# Mutating a nanobody against an Actinomycetes zinc-finger

The target is a zinc-finger from Actinomycetes, possibly one domain of a larger protein.

Target sequence: MTEPTSLTPDAIERLTADTEPWLSCDDCFEQVDAAVEGLLGSSAPLAEPLRVHLNGCGACLEEARSLAALIADEQELTPTDAVARLDGELAR

Starting nanobody, numbered sequentially rather than by an antibody scheme: QLQLVESGGGLVQAGGSLRLSCTASGSTYRMGWFRQGPGKEREFVAYINVRTGRTYYADSVKGRFTISRDNAKNTLYLQMNSLKSEDTAVYYCAANDSFYTLLDVWGKGTRVTVSS

Backbone model:
Amino acid sequence: MTEPTSLTPDAIERLTADTEPWLSCDDCFEQVDAAVEGLLGSSAPLAEPLRVHLNGCGACLEEARSLAALIADEQELTPTDAVARLDGELAR
Amino acid sequence: QLQLVESGGGLVQAGGSLRLSCTASGSTYRMGWFRQGPGKEREFVAYINVRTGRTYYADSVKGRFTISRDNAKNTLYLQMNSLKSEDTAVYYCAANDSFYTLLDVWGKGTRVTVSS
């Protein structure tokens, strides 16, 4: 009973699997400061839900880039290098 | 329209302390302090995430300055201890009024002069 244009519950589950876990912008706001600090200070990778959110949300991504530039000095980086590290992590 | 009003600047001797205040007219999400010394470019001093309380400091002030916030008064503070002549500057409060902007609203500044 699988027509090409209809979606079974199993097919729906598979189509949505790669979008989980997902974050809201509020969830991102709660996590992003610590995550950026950990990435720049100790190369701690971003948690997967946050990385997925930042790759899918331009507004939160621009906020994260601005934050990386703001705290770069504390991590002994230039603003450009700090942003590059964030962008590199998101590309993985 | 968010407005920020700084106060607490003044003349102080080296080694002394001052506390700066910044009252916001509306909701804020991220706040910070910047300063501009004579003949210098504006520089970051301290930052606080209003919701989480997470803070960051420029290396030049770490251990001497403390940023904090009184949510009931909608007021940001900068406690400045062990002041040095190089801390002489106009201090600016900055904030945002939405998630997606970082510190794009600025006060008029308050002057701090540290005499030796």
């Amino acid at each position: 009973m699988t027509e090409p244009t209809s979606l079974t519950p199993d097919a729906i589950e598979r189509l949505t699997a790669d979008t989980e876990p997902w974050l809201s912008c509020d969830d991102c706001f709660e996590q992003v400061d610590a995550a950026v600090e950990g990435l720049l200070g100790s190369s701690a990778p971003l948690a997967e839900p946050l990385r997925v959110h930042l790759n899918g949300c331009g507004a939160c991504l621009e906020e994260a880039r601005s934050l990386a530039a703001l705290i770069a000095d504390e991590q002994e980086l230039t603003p450009t290098d700090a942003v590059a590290r964030l962008d590199g992590e998101l590309a993985r | 329209q968010l407005q920020l009003v700084e106060s607490g600047g003044g003349l102080v001797q080296a080694g002394g302390s001052l506390r700066l205040s910044c009252t916001a007219s509306g909701s804020t999400y991220r706040m910070g302090w910047f300063r501009q010394g004579p003949g210098k470019e504006r520089e970051f001093v301290a930052y606080i995430n209003v919701r989480t309380g997470r803070t960051y400091y420029a290396d030049s002030v770490k251990g001497r300055f403390t940023i904090s916030r009184d949510n009931a008064k909608n007021t940001l503070y900068l406690q400045m201890n062990s002041l040095k002549s190089e801390d002489t500057a106009v201090y600016y409060c900055a904030a945002n009024d939405s998630f997606y902007t970082l510190l794009d609203v600025w006060g008029k500044g308050t002057r701090v002069t540290v005499s030796s």

All structures and binding effects described here are computed predictions, not measurements.

## 1. Y100E and L102S

With Y100E and L102S, computed binding falls far below that of the starting design, the first template. In the template, binder Tyr100 lies against target Cys25, Ala59 and Cys60, and binder Leu102 against target Ser66 and Leu70. The mutant cannot be placed reliably on the target. Polar replacements probably suit these largely nonpolar patches poorly, though the two effects cannot be separated.

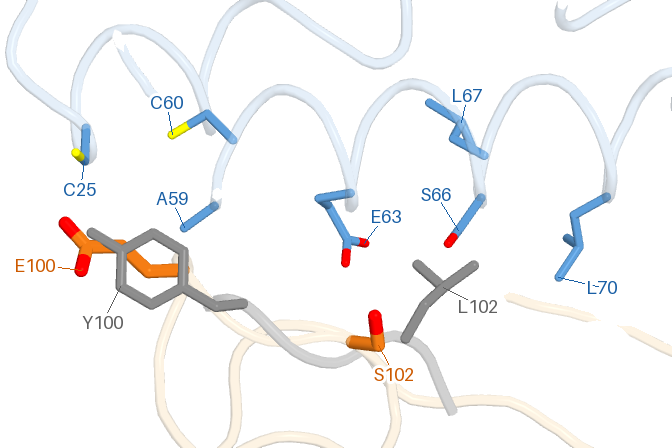
Y100E and L102S near target Cys25, Ala59, Cys60, Ser66 and Leu70, with old side chains gray, new ones orange and target residues blue. Each close-up shows one of several predicted models, with close polar atoms joined by dashes; the description keeps to bonds found in a majority of the models.

## 2. N49I

The N49I mutant is predicted to bind far more weakly than the template. Binder Asn49 touches target Phe29 and Asp33 and hydrogen-bonds to the latter. No dependable complex emerges with isoleucine, which plausibly leaves the target carboxylate beside a branched side chain that cannot donate a hydrogen bond.

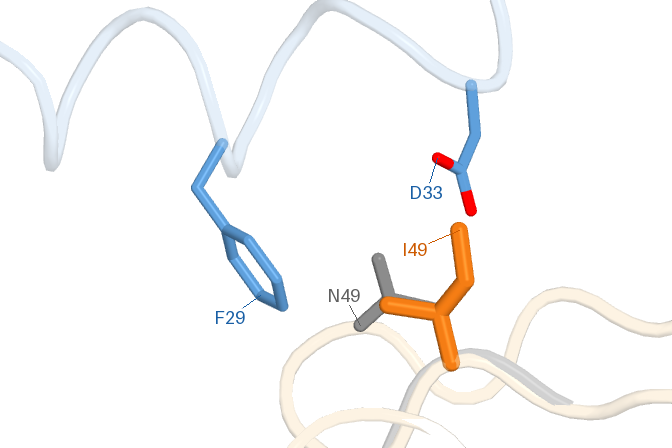
N49I, laid onto the template's pose, beside target Phe29 and Asp33.

## 3. T52V

T52V lowers computed binding. Binder Thr52 rests against target Glu30, while the mutant's position is uncertain. Valine has nearly the same shape as threonine but a methyl in place of the hydroxyl, so polarity may matter beside this acidic residue.

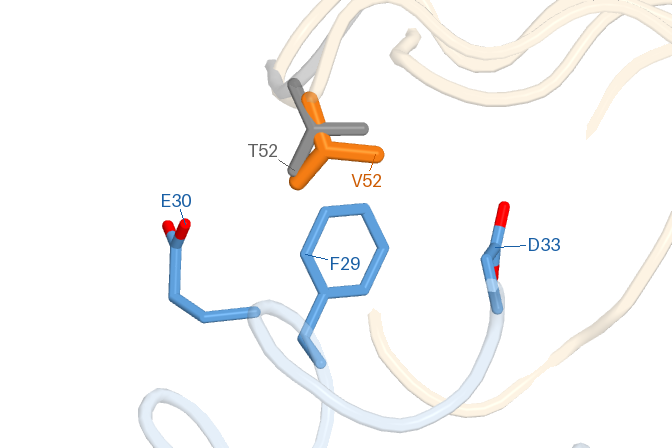
T52V with target Phe29, Glu30 and Asp33.

## 4. Y47R and F99H

Combining Y47R and F99H is expected to give a far weaker binder. Binder Tyr47 hydrogen-bonds to target Asp33 and leans on target Leu67 and Leu70, while binder Phe99 meets target Asp26 and Phe29. The mutant has no trustworthy bound arrangement. Arginine could in principle pair with an aspartate, but seems a poor substitute for a ring against leucines. Either mutation may contribute to the loss.

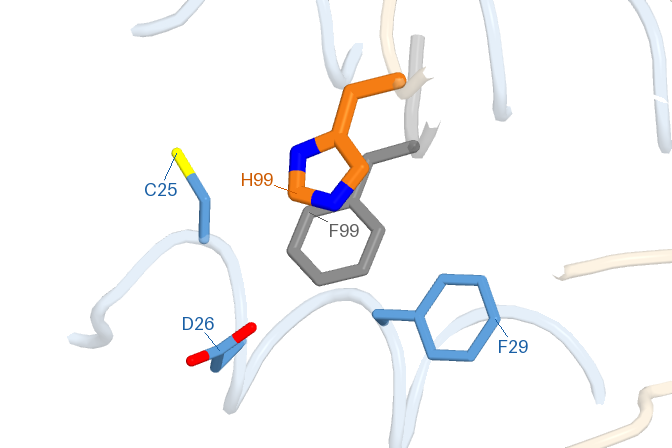
F99H from the double mutant, laid onto the template's pose, with target Cys25, Asp26 and Phe29.

## 5. F99H

With F99H alone, computed binding goes down. Histidine is smaller and more polar than phenylalanine and may cover target Asp26 and Phe29 less well, although the model is too uncertain to show its contacts. The drop is milder than in mutant 4, suggesting that Y47R adds a cost there.

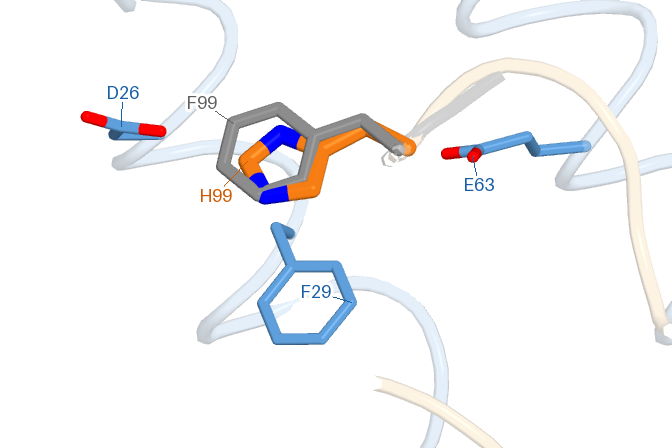
F99H beside target Asp26, Phe29 and Glu63.

## 6. L102Y and L103F

L102Y and L103F together send computed binding sharply down. Both binder leucines touch target Leu70, and Leu102 also reaches target Ser66. The mutant finds no convincing fit. Two aromatic rings may crowd this helical surface, but the pair does not reveal whether either is tolerated alone.

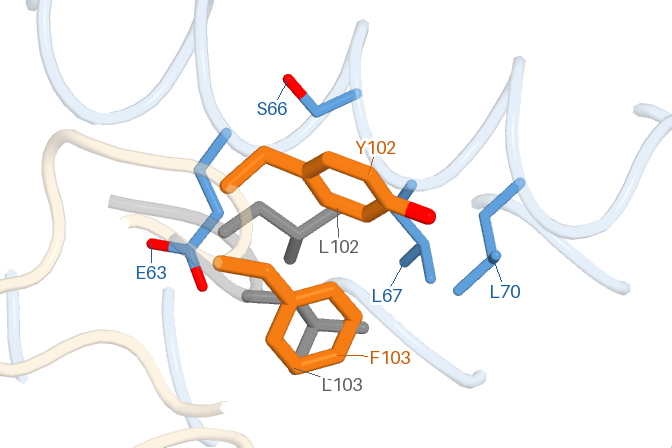
L102Y and L103F with target Glu63, Ser66, Leu67 and Leu70.

## 7. R30A and F99D

The mutant carrying R30A and F99D is predicted to bind much more weakly. Binder Arg30 forms salt bridges with target Asp33 and Glu63 and lies against target Phe29. Alanine cannot make those bridges, and F99D puts a negative charge where a ring meets target Asp26. Both changes look unfavorable on an acidic surface, but neither is isolated and the new contacts are unresolved.

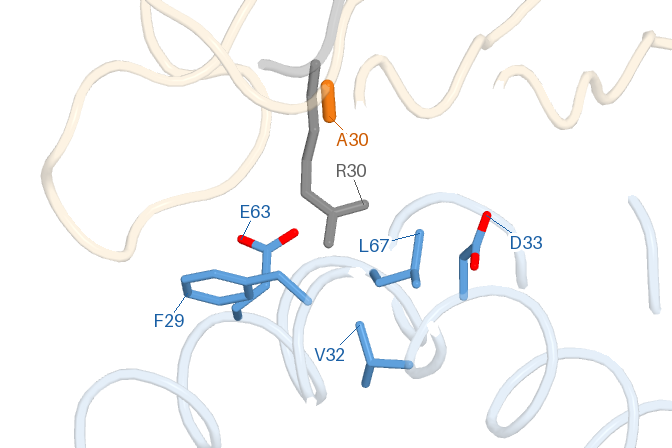
R30A among target Phe29, Val32, Asp33, Glu63 and Leu67.

## 8. R54N and L103F

With R54N and L103F, computed binding goes up, and this mutant becomes the template. Binder Arg54 touches target Asp33 and Ala34 and forms a salt bridge with target Glu37, whereas Asn54 keeps only the Asp33 contact. Binder Phe103 sits on target Leu70, as the leucine does. Elsewhere, binder Phe34, Tyr56 and Phe99 stop packing against target Leu70, Asp33 and Asp26, respectively.

The contacts do not explain the gain, and neither mutation can take sole credit. Since Phe103 is acceptable here, the loss in mutant 6 may stem from L102Y or from adjacent rings.

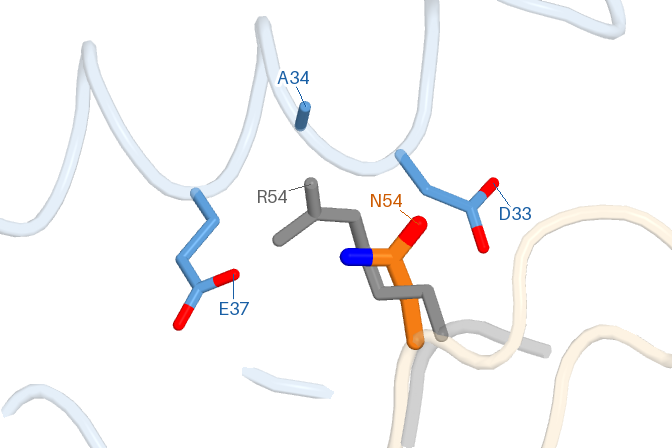
R54N beside target Asp33, Ala34 and Glu37.

## 9. T101S

T101S leaves computed binding essentially unchanged and is not carried forward. Binder Thr101 has no consistent target contact, and serine only grazes target Glu63. Binder Tyr100 also loses touch with target Ala59, which suggests that this contact matters little.

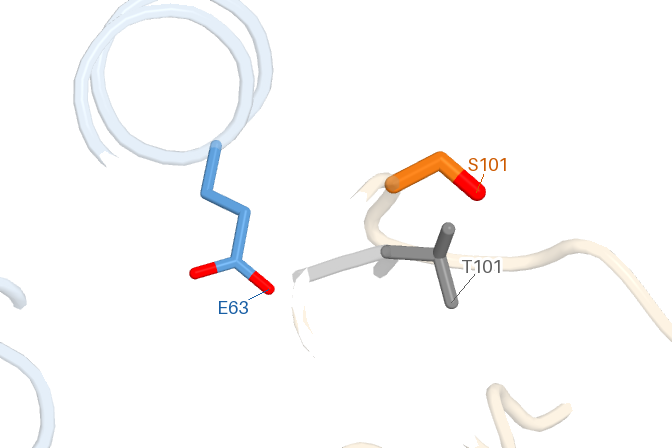
T101S near target Glu63.

## 10. Y56F

The Y56F mutant is predicted to bind far more tightly and becomes the template, retaining R54N and L103F. Binder Tyr56 hydrogen-bonds to target Glu37 and the backbone of target Asp33, and rests on target Glu37 and Ile71. Phenylalanine gives up the hydrogen bonds but lies against Asp33, Glu37 and Ile71. Binder Tyr57 gains a backbone hydrogen bond to target Glu74, while binder Phe99 leaves target Phe29.

Removing the hydroxyl may let the ring and neighboring backbone settle more favorably. An interface hydrogen bond does not always repay the cost of taking a polar group out of water.

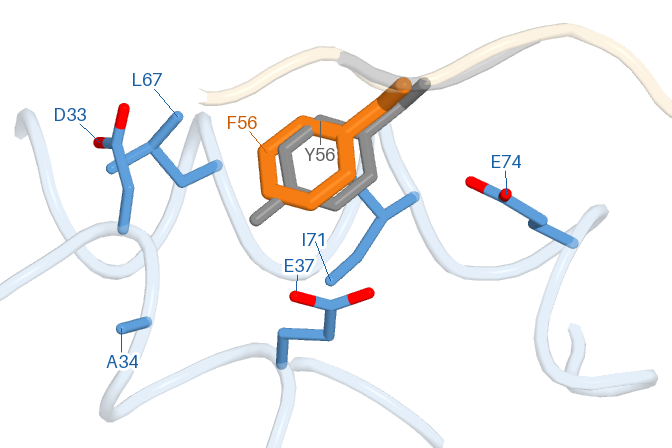
Y56F among target Asp33, Glu37, Ile71 and Glu74.

## 11. Y29D and N49T

Y29D with N49T is expected to make a much weaker binder. Binder Tyr29 and Asn49 both touch target Phe29, and Asn49 hydrogen-bonds to target Asp33. The mutant's placement is unreliable. Aspartate trades a ring for negative charge near an acidic surface, and threonine may be too short to keep the hydrogen bond. That reading agrees with N49I, though either mutation could be responsible.

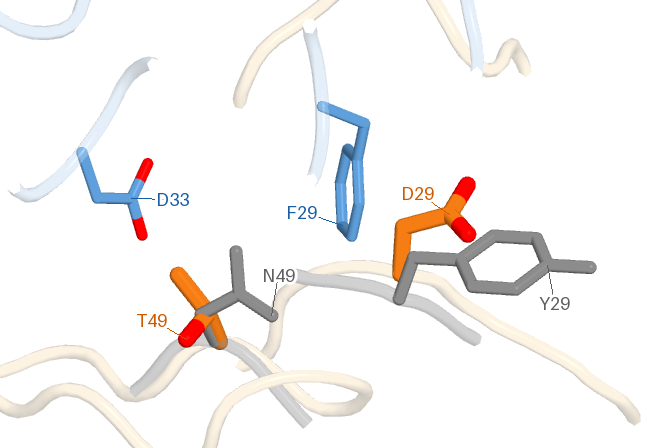
Y29D and N49T, laid onto the template's pose, with target Phe29 and Asp33.

## 12. F56Y and L102S

Under F56Y and L102S, computed binding drops steeply. In the template, binder Phe56 contacts target Asp33, Glu37 and Ile71, and binder Leu102 contacts target Ser66, Leu67 and Leu70. The mutant yields no well-defined complex. F56Y reverses the gain of mutant 10 and could account for much of the loss. Serine probably sacrifices nonpolar packing as well, but its share is unknown.

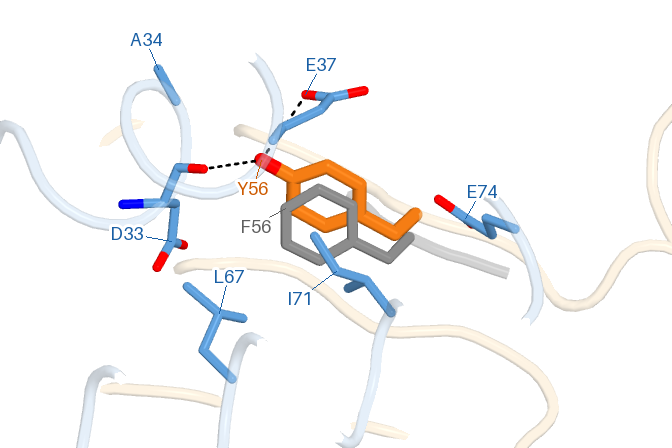
F56Y with target Asp33, Glu37, Ile71 and Glu74.

## 13. Y29W

The Y29W mutant is predicted to bind about as tightly as the template, which stays in place. Tyrosine and tryptophan both lean on target Phe29. Either ring seems to serve at this binder position, with no evident benefit from extra bulk.

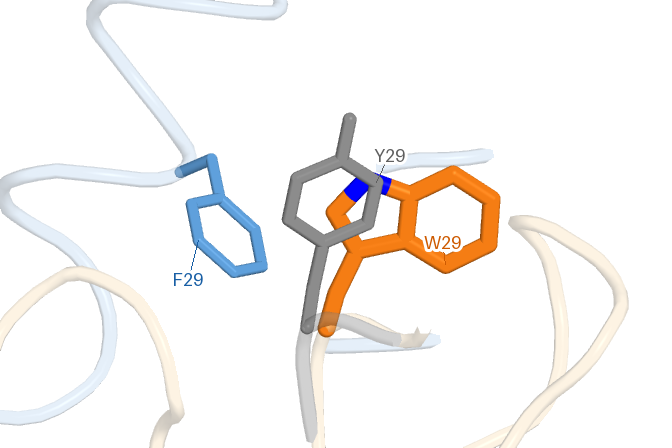
Y29W beside target Phe29.

## 14. T52N

T52N gives a design expected to be a weaker binder. Binder Thr52 rests on target Glu30, whereas asparagine hydrogen-bonds to that residue's backbone. Binder Asp59 gains contact with target Glu74, but binder Asn49 no longer packs against target Asp33. Together with T52V, this suggests that the site favors threonine's combination of compact shape and polarity.

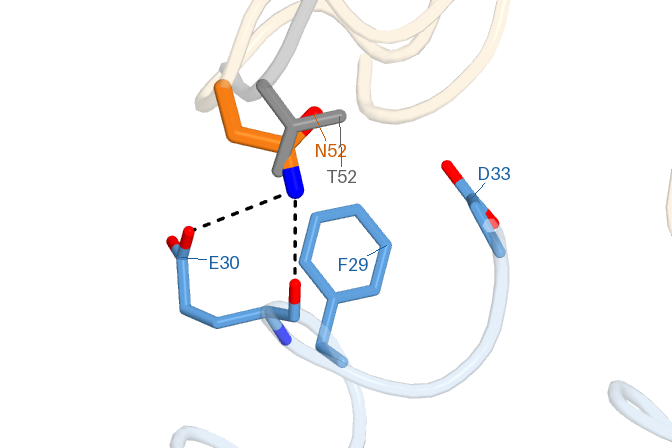
T52N with target Phe29, Glu30 and Asp33.

## 15. R51W

With R51W, computed binding declines. Binder Arg51 forms salt bridges with target Asp26 and Glu30 while lying along target Phe29 and Glu30. Tryptophan preserves the packing but loses the bridges, and the backbone hydrogen bond from binder Tyr57 to target Glu74 also disappears. Positive charge is probably worth more here than aromatic surface.

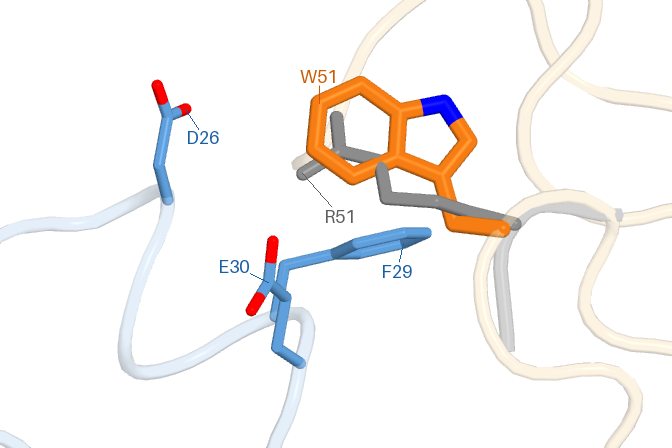
R51W near target Asp26, Phe29 and Glu30.

## 16. F56M

The F56M mutant is predicted to bind far more weakly. Methionine retains the ring's contacts with target Asp33 and Ile71 but not Glu37. Binder Tyr47 loses target Leu67, and binder Asp59 loses its backbone hydrogen bond and packing with target Asp73. New contacts from binder Arg30, Phe99 and Tyr100 to target Glu63, Phe29 and Cys25, respectively, do not compensate. Given the tyrosine result, a flat ring without a hydroxyl appears to fit best.

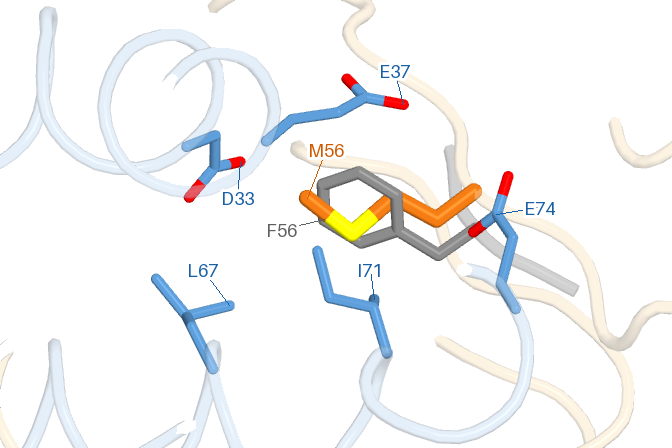
F56M among target Asp33, Glu37, Leu67, Ile71 and Glu74.

## The final design

Mutant 10 is the best design overall. It carries R54N, Y56F and L103F, has a confidently modelled interface, and is predicted to bind far more tightly than the start.

Final sequence: QLQLVESGGGLVQAGGSLRLSCTASGSTYRMGWFRQGPGKEREFVAYINVRTGNTFYADSVKGRFTISRDNAKNTLYLQMNSLKSEDTAVYYCAANDSFYTLFDVWGKGTRVTVSS

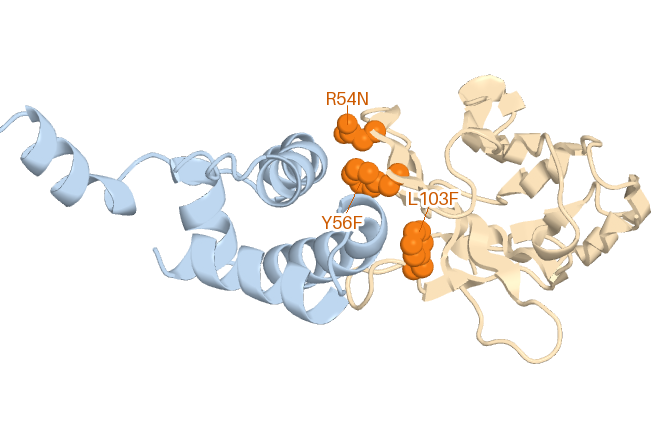
The final complex, with the target pale blue, the binder pale orange and the side chains changed by R54N, Y56F and L103F as orange spheres.

## What this target wants from a binder

The target presents acidic helices with exposed nonpolar side chains. Opposite the acids, the predictions favor keeping binder Arg30 for target Asp33 and Glu63, and binder Arg51 for target Asp26 and Glu30. They also favor the hydrogen-bond donors Tyr47 and Asn49 facing target Asp33, and the compact, polar Thr52 beside target Glu30. Not every salt bridge is needed, since the best design does without binder Arg54.

For packing, the clearest predicted preference is phenylalanine at binder position 56, against target Asp33, Glu37 and Ile71. Binder Leu102 and Phe103 cover the patch around target Leu70, although their mutations are only assessed in pairs. Tyrosine or tryptophan at binder position 29 suits target Phe29. Binder Phe99 is preferred to histidine in the starting design, but makes no steady contact in the final one.

The predictions argue against tyrosine or methionine at binder position 56, isoleucine at 49, tryptophan at 51, and valine or asparagine at 52. Less certainly, they also disfavor replacing the binder's contacting rings with charged residues, or its Leu102 with serine or tyrosine.